Mutations in a minibinder against barstar

A tryptophan on a loop marked one edge of the binding site, beside an acidic helix and some way from a second loop bearing proline and phenylalanine. The target was a Bacteroidota barstar, an inhibitor of the ribonuclease barnase, and the binder was a 93-residue miniprotein. Every complex described here was modeled, and every outcome was predicted from those models rather than measured.

Target: MGCMPKWERSHYLYKRKSAMEQQIIINGDVISDIPSFYREINRVFMAGEDWQLGDSLDAFNDLLYGGFGVIKNAGPVVLLWRNMERSRTALGYDVTKRYYEEKLLPDSPFNKEHFREKLDELNNGTGQTYFDILLEIIAAHPNITLQSIS

Starting binder: MKKELEKVIKVYLKLKERLEKRDDPKFPRPLAASAKIPLDENDPKDKVDIRIVREGDKFLVRIDPNGDDDGDNYPLEEMSVEEAIEKIKKVVE

Predicted structure:
Amino acid sequence: MGCMPKWERSHYLYKRKSAMEQQIIINGDVISDIPSFYREINRVFMAGEDWQLGDSLDAFNDLLYGGFGVIKNAGPVVLLWRNMERSRTALGYDVTKRYYEEKLLPDSPFNKEHFREKLDELNNGTGQTYFDILLEIIAAHPNITLQSIS
Amino acid sequence: MKKELEKVIKVYLKLKERLEKRDDPKFPRPLAASAKIPLDENDPKDKVDIRIVREGDKFLVRIDPNGDDDGDNYPLEEMSVEEAIEKIKKVVE
């Protein structure tokens, strides 16, 4: 499974294939925590922009609607996630727990009731990890197909 | 400086326009948008963070120097376009 096809060739068939299905590769090898996830997302999706996507789940959701960055419209997209299981582990229980705990620090400006509820759900085994939430966001965009690759 | 200010305002307006287009288009619009806008290519810490959340007809905004916010459910403030531009000017100066 390769990277996105080389579309610079002026072959009509390649242009039609690329326009009908866009392939985007996320490199799970460089994702070790939440900041590194958003660095990879910005590298892959925002290279043609003079601004960067913010480090938030809402921003990631906005990105997947298309209209800026590498996804120009709501056409079919295949997200190829390299080493996806490594990303699942990196954005798993421990990272998610620390994420919620940081929002609950005494001087934190965040909505503490929300994050306390999320932390409680995680601790009792009913909560989602950060990776689970990312998958849920991707699944909410029917034009996007997620595939795990090596 | 003047080019950096125009860049930040342009990004803000672009994000707000995306959220305003909630009428019945072919493509759903997101309810929230977030951007980090670099001010100096040689200093990655010199940036502005903008977050906009649409709640009905209200637009809740955060404009923050240095881009230190990285989570959801941030405290946000209702701002008009004019108020947001004034905040951007203060932050970029």

Each trial mutated the working design, meaning the best binder up to that point, and was compared with it.

Trial 1 made V11F+A32H+N73H. Val11 in the binder's first helix lay against target Trp51, Ala32 in its first strand against target Asp58, and its loop residue Asn73 against target His114 and Phe115. Predicted affinity decreased sharply, and the binder could not be placed reliably. Crowding by the new rings was plausible, but no single mutation could be blamed.

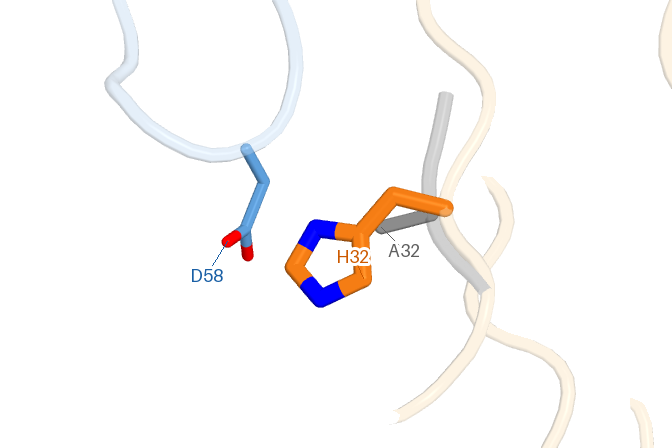
A32H near target Asp58, overlaid on the earlier pose, with the old side chain gray, the new one orange and the target blue. Dashes in these pictures mark polar contacts in a single prediction; some don't hold up in repeat predictions, and the text doesn't count them.

Trial 2 combined A32Y+A33R+G71F. Besides the contact of binder Ala32 with target Asp58, its neighbor Ala33 grazed target Asp62, and binder Gly71, in a loop, grazed target Phe110. The variant was a far poorer predicted binder, with no dependable pose. One or more of these positions may have lacked room for a large side chain.

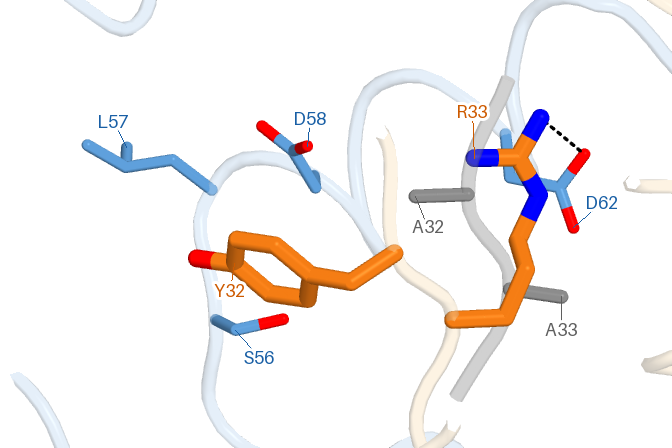
A32Y+A33R with target Ser56, Leu57, Asp58 and Asp62.

Trial 3 put V11W+R18F into the first helix. Binder Val11 touched target Trp51, while binder Arg18 formed a salt bridge with target Asp62, hydrogen-bonded to the Gly66 backbone and rested on Phe68. The pair was predicted to weaken binding greatly. No convincing complex emerged, so added bulk and lost polar bonds could not be separated as causes.

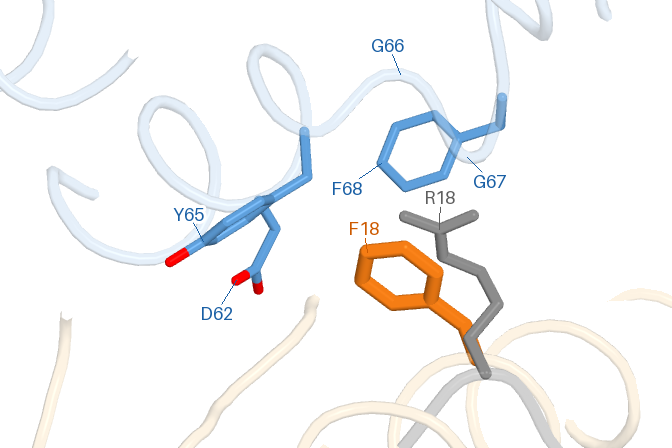
R18F with target Asp62, Tyr65, Gly66, Gly67 and Phe68.

Trial 4 made K7Y in the same helix, where Lys7 lay against target Asp50 and hydrogen-bonded to its backbone. This variant was expected to be a much weaker binder, and its placement was uncertain. A stiff aromatic side chain probably could not stand in for lysine's flexible reach and positive charge.

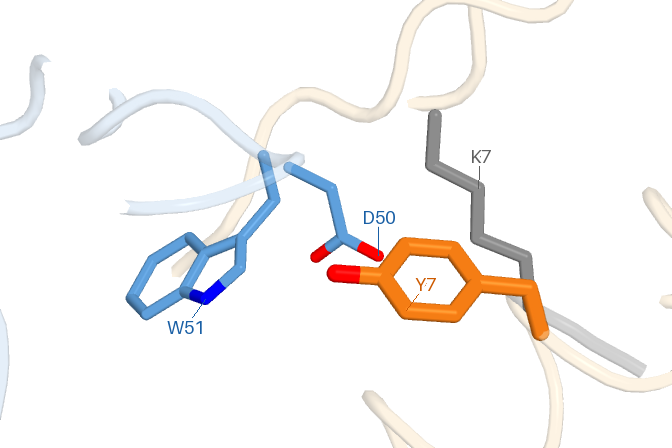
K7Y overlaid on the earlier pose, with target Asp50 and Trp51.

Trial 5 made D72V. The binder's loop residue Asp72 hydrogen-bonded to the backbone of target Leu57 but sat near the like charge of Asp58. Predicted affinity was about unchanged, and the mutation was not kept. Valine only brushed target Asp107, so relief from repulsion may have offset the lost bond.

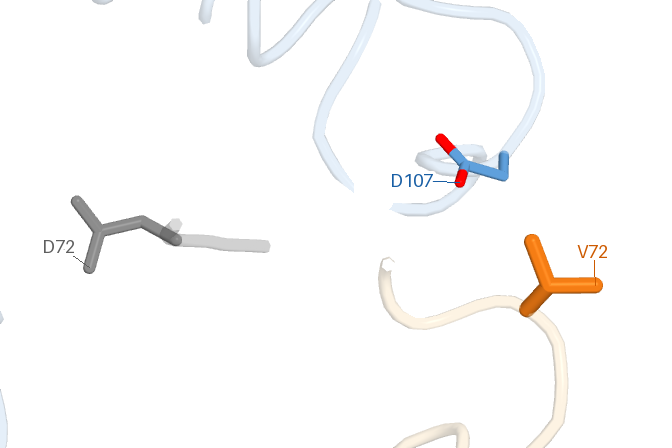
D72V near target Asp107, with the old binder overlaid on the new pose.

Trial 6 paired P28L+K36L. Binder Pro28, in a loop, skimmed target Tyr65. Lys36, in the binder's first strand, shared a backbone hydrogen bond with target Gln52, lay against Gln52 and Gly54, and formed a salt bridge with Asp55. Predicted affinity decreased. The pose shifted, Leu28 had no steady contact, and Leu36 retained only the backbone bond. A new salt bridge from binder Arg29 to target Glu136 apparently did not make up for these losses.

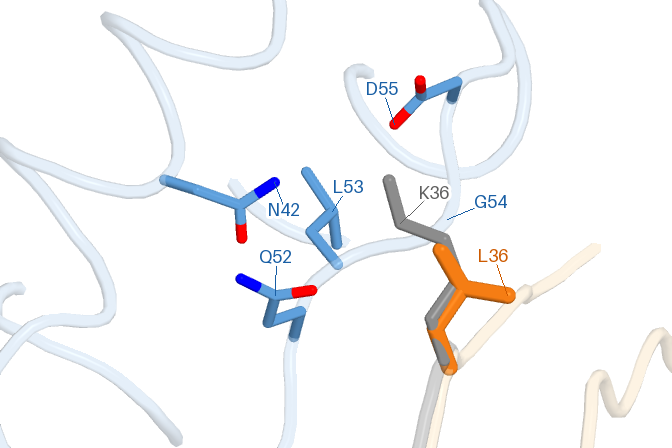
K36L with target Asn42, Gln52, Leu53, Gly54 and Asp55.

Trial 7 made N73G+P75L in a binder loop. Asn73 hydrogen-bonded to target His114 and touched Phe115, while Pro75 hardly reached target Pro109 and Phe110. The variant was a far better predicted binder and became the working design. Binder Gly73, Leu75 and Gly71 formed backbone-to-backbone hydrogen bonds with target Asn111, Pro109 and Asp55, respectively, and the leucine settled against target Pro109, Phe110 and Asn111. Replacing proline supplied a backbone NH, and glycine may have let the loop bend closer, though neither mutation was tested alone.

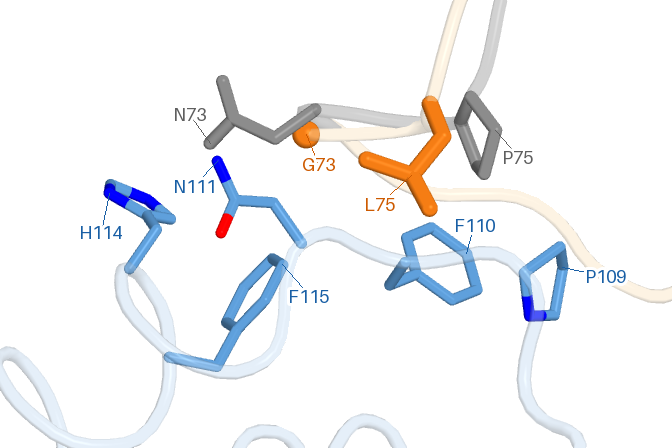
N73G+P75L with target Pro109, Phe110, Asn111, His114 and Phe115.

Trial 8 made R29Q. In the working design, loop residue Arg29 formed a salt bridge with target Asp58 and lay along Asn61 and Ile137. The mutation was predicted to weaken binding. Glutamine merely grazed target Tyr65, and binder Phe27 lost touch with target Ala140. Arginine's length and charge probably helped hold this loop against the acidic helix.

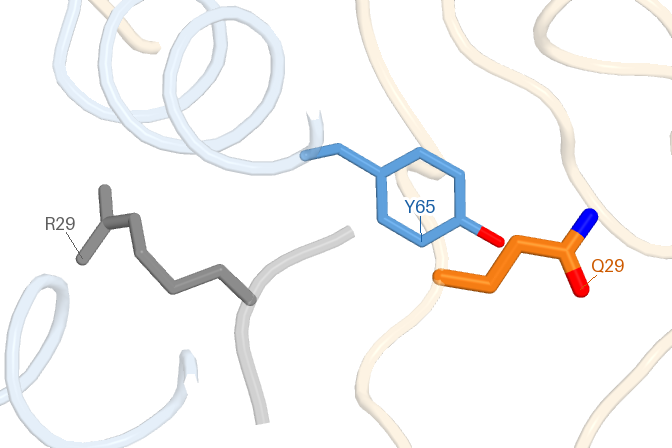
R29Q near target Tyr65, with the old binder overlaid on the new pose.

Trial 9 made D64E in the binder's third strand, where Asp64 had no lasting contact with the target. Predicted affinity stayed about level, and the working design stood. Glutamate likewise found no partner, as seemed natural for a conservative change off the interface, although binder Phe27 lost its contact with target Ala140.

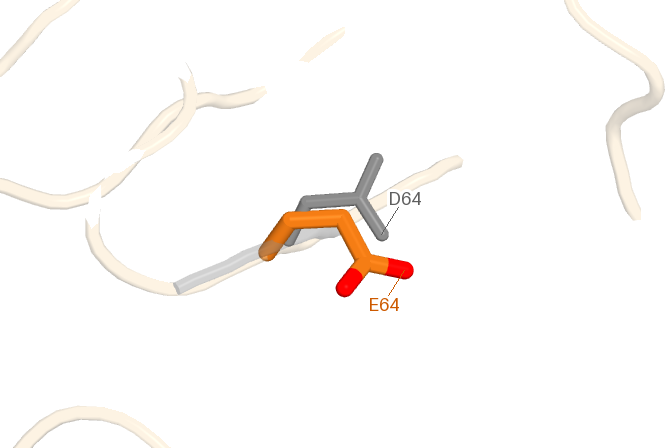
D64E, with no target residue near enough to draw.

Trial 10 made L75Y, replacing the binder leucine that lay on target Pro109, Phe110 and Asn111. The variant was expected to bind about equally well and was not adopted. Tyrosine gave up that packing but preserved the backbone bond to Pro109, suggesting that the backbone mattered more here than the side chain.

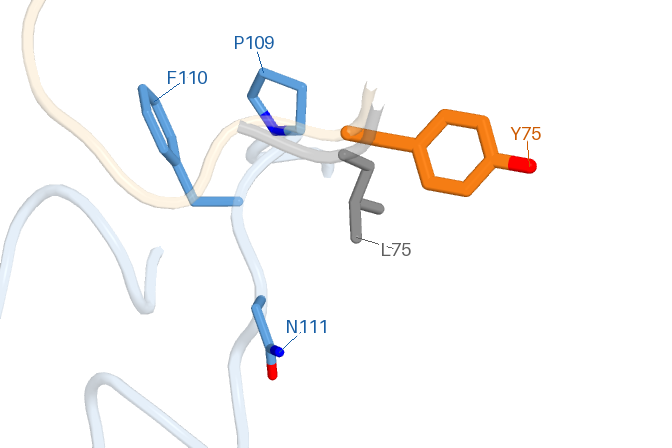
L75Y with target Pro109, Phe110 and Asn111.

Trial 11 made A32K, where the binder's alanine sat against target Asp58. Predicted affinity decreased steeply. Lysine formed a salt bridge with Asp58, but binder Arg29 lost its own bridge to that residue, and binder Arg22 lost one to target Asp62. The new charge pair seemed to displace a better arrangement. A need for a small residue would also fit the earlier variants carrying histidine or tyrosine here.

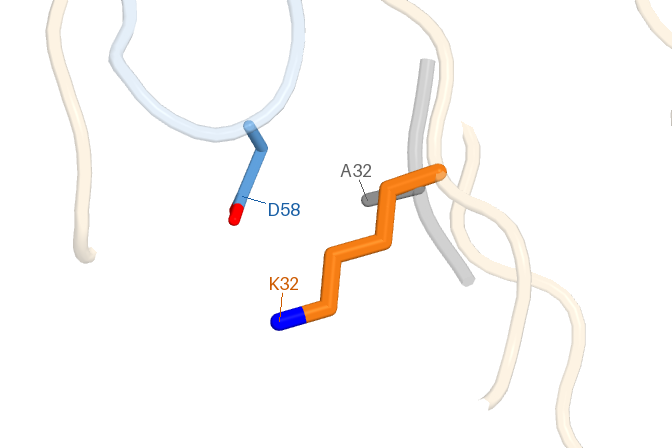
A32K with target Asp58.

Trial 12 made Y74P in the binder loop, where Tyr74 rested on target Pro109 and Phe110. The result was a poorer predicted binder. Proline made no stable contact, and binder Asp70 lost its packing against target Asp55 and its backbone bond to Lys103. Proline probably both removed a hydrophobic contact and distorted the loop.

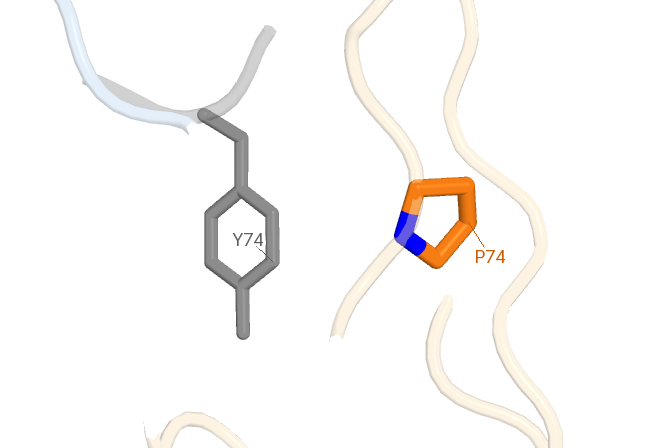
Y74P, with the old binder overlaid on the new pose and no target residue near enough to draw.

Trial 13 made S34E in the binder's first strand, where Ser34 shared a backbone hydrogen bond with target Gly54. Predicted affinity increased, and the mutation joined the working design. Glutamate kept that bond, pressed against Gly54 and hydrogen-bonded to target Ser56, while binder Arg51 gained a salt bridge with target Asp58. The longer reach apparently outweighed the cost of adding negative charge near an acidic surface.

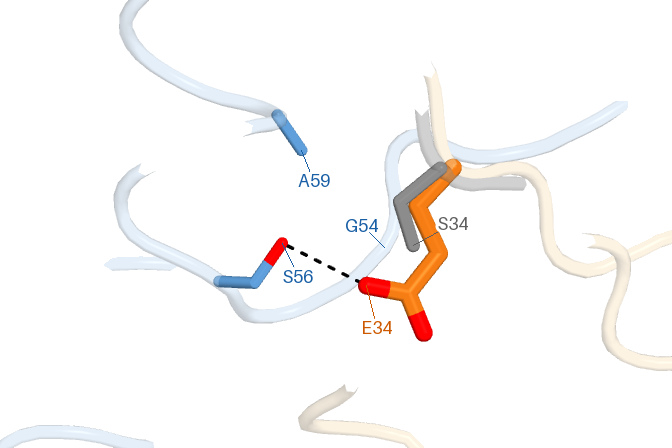
S34E with target Gly54, Ser56 and Ala59.

Trial 14 combined F27S+R51Y+D68Y. The binder's loop residues Phe27 and Asp68 touched target Ala140 and, faintly, Phe110, respectively, while Arg51 in its second strand paired with target Asp58. The set was predicted to strengthen binding and was carried forward. Ser27 made only glancing contacts, Tyr51 lay against Asp58 and hydrogen-bonded to it, and Tyr68 covered target Ser108, Pro109 and Phe110. Binder Arg62 also reached Pro109. Fuller coverage of that target loop was a likely benefit, but the mutations' separate shares were unknown.

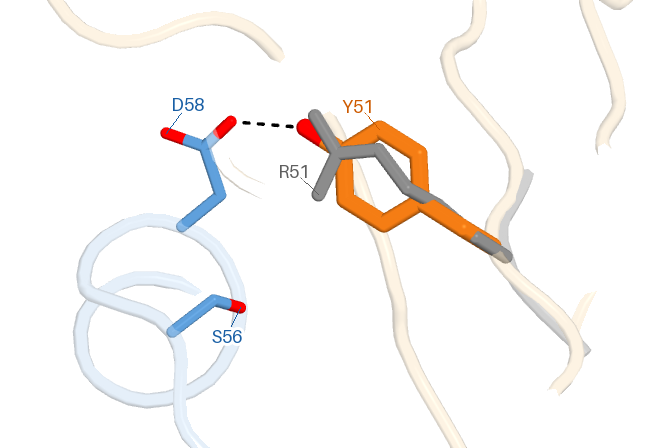
R51Y with target Ser56 and Asp58.

Trial 15 paired R18E+D70S. Binder Arg18 bridged to target Asp62 and touched Phe68, and binder Asp70 lay against target Asp55 and Ser56 with a salt bridge to Lys103. Predicted affinity barely moved, and neither mutation was kept. Both bridges disappeared, as did the one from binder Lys36 to target Asp55. However, Glu18 touched target Gly67, Ser70 hydrogen-bonded to the Asp55 backbone, and binder Asp24 bonded to target Tyr65. These gains may have balanced the losses.

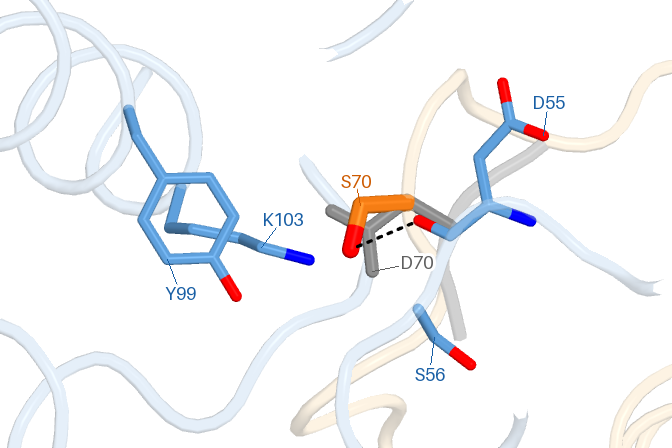
D70S with target Asp55, Ser56, Tyr99 and Lys103.

Trial 16 made V11W+R18E+R22V. Binder Val11 touched target Trp51, and binder Arg18 and Arg22 both bridged to target Asp62. Arg22, in a loop, also met target Tyr65 and the backbones of Asp62 and Gly66. The variant was expected to be a much weaker binder. Trp11 touched Trp51 and hydrogen-bonded to target Asp50, but binder Leu15 lost Trp51, and neither Glu18 nor Val22 held a contact. Since R18E had been tolerated alongside D70S, losing both arginines or adding the bulky tryptophan was the likelier cause.

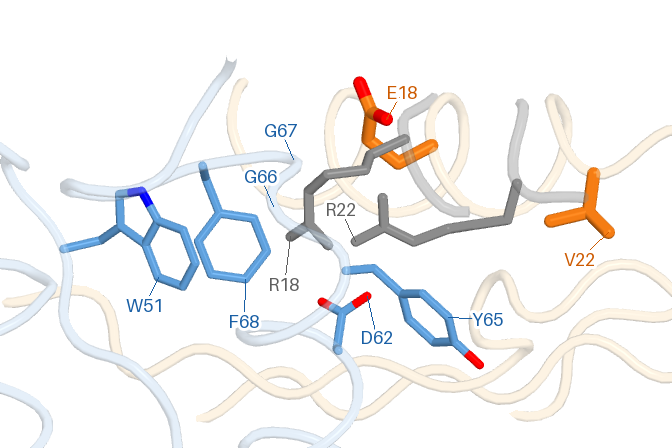
R18E+R22V with target Trp51, Asp62, Tyr65, Gly66, Gly67 and Phe68.

Trial 17 made Y74L, at the binder tyrosine lying on target Pro109 and Phe110. The variant was a comparable predicted binder, and the tyrosine stayed. Leucine maintained both contacts, which proline had not, suggesting that this position needed hydrophobic bulk and an ordinary backbone more than an aromatic ring.

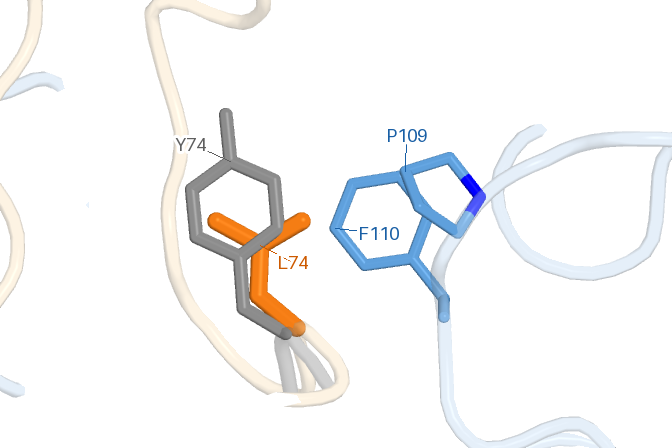
Y74L with target Pro109 and Phe110.

The best design overall came from trial 14 and carried F27S+S34E+R51Y+D68Y+N73G+P75L. It was a far better predicted binder than the start, with a confidently modeled interface.

Final binder: MKKELEKVIKVYLKLKERLEKRDDPKSPRPLAAEAKIPLDENDPKDKVDIYIVREGDKFLVRIDPNGYDDGDGYLLEEMSVEEAIEKIKKVVE

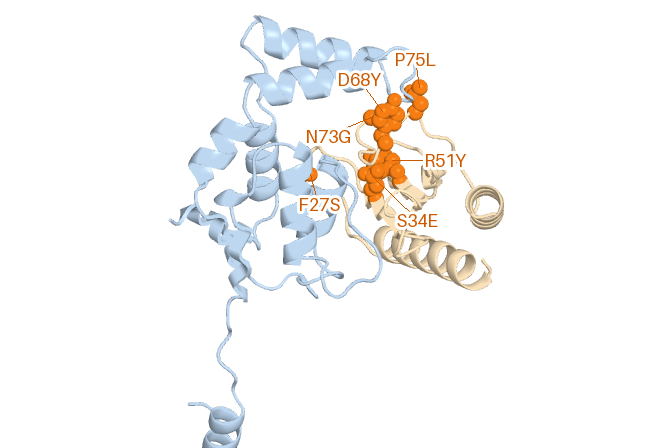
The whole final complex, with the target pale blue, the binder pale orange and the side chains that differ from the start as orange spheres.

The predictions favored a binder that paired its backbone with two target loops, using positions 34 and 36 for Gly54 and Gln52, and positions 73 and 75 for Asn111 and Pro109. Around target Pro109 and Phe110, they favored binder Gly73 together with leucine or tyrosine at 75, either of those residues at 74, and Tyr68 as part of a combined change. Along the target's acidic stretch, they favored binder Arg29, a small Ala32 and a hydrogen-bonding Glu34, with Tyr51 meeting target Asp58, Lys36 meeting Asp55 and at least one arginine, at 18 or 22, facing Asp62. Binder Lys7, Val11 and Leu15 held the edge at target Asp50 and Trp51.

The predictions disfavored tyrosine at binder position 7, glutamine at 29, proline at 74 and large residues at 32, even one that made a salt bridge. Aromatic residues at 11 and leucine at 36 were also suspect, though they were tried only alongside other mutations.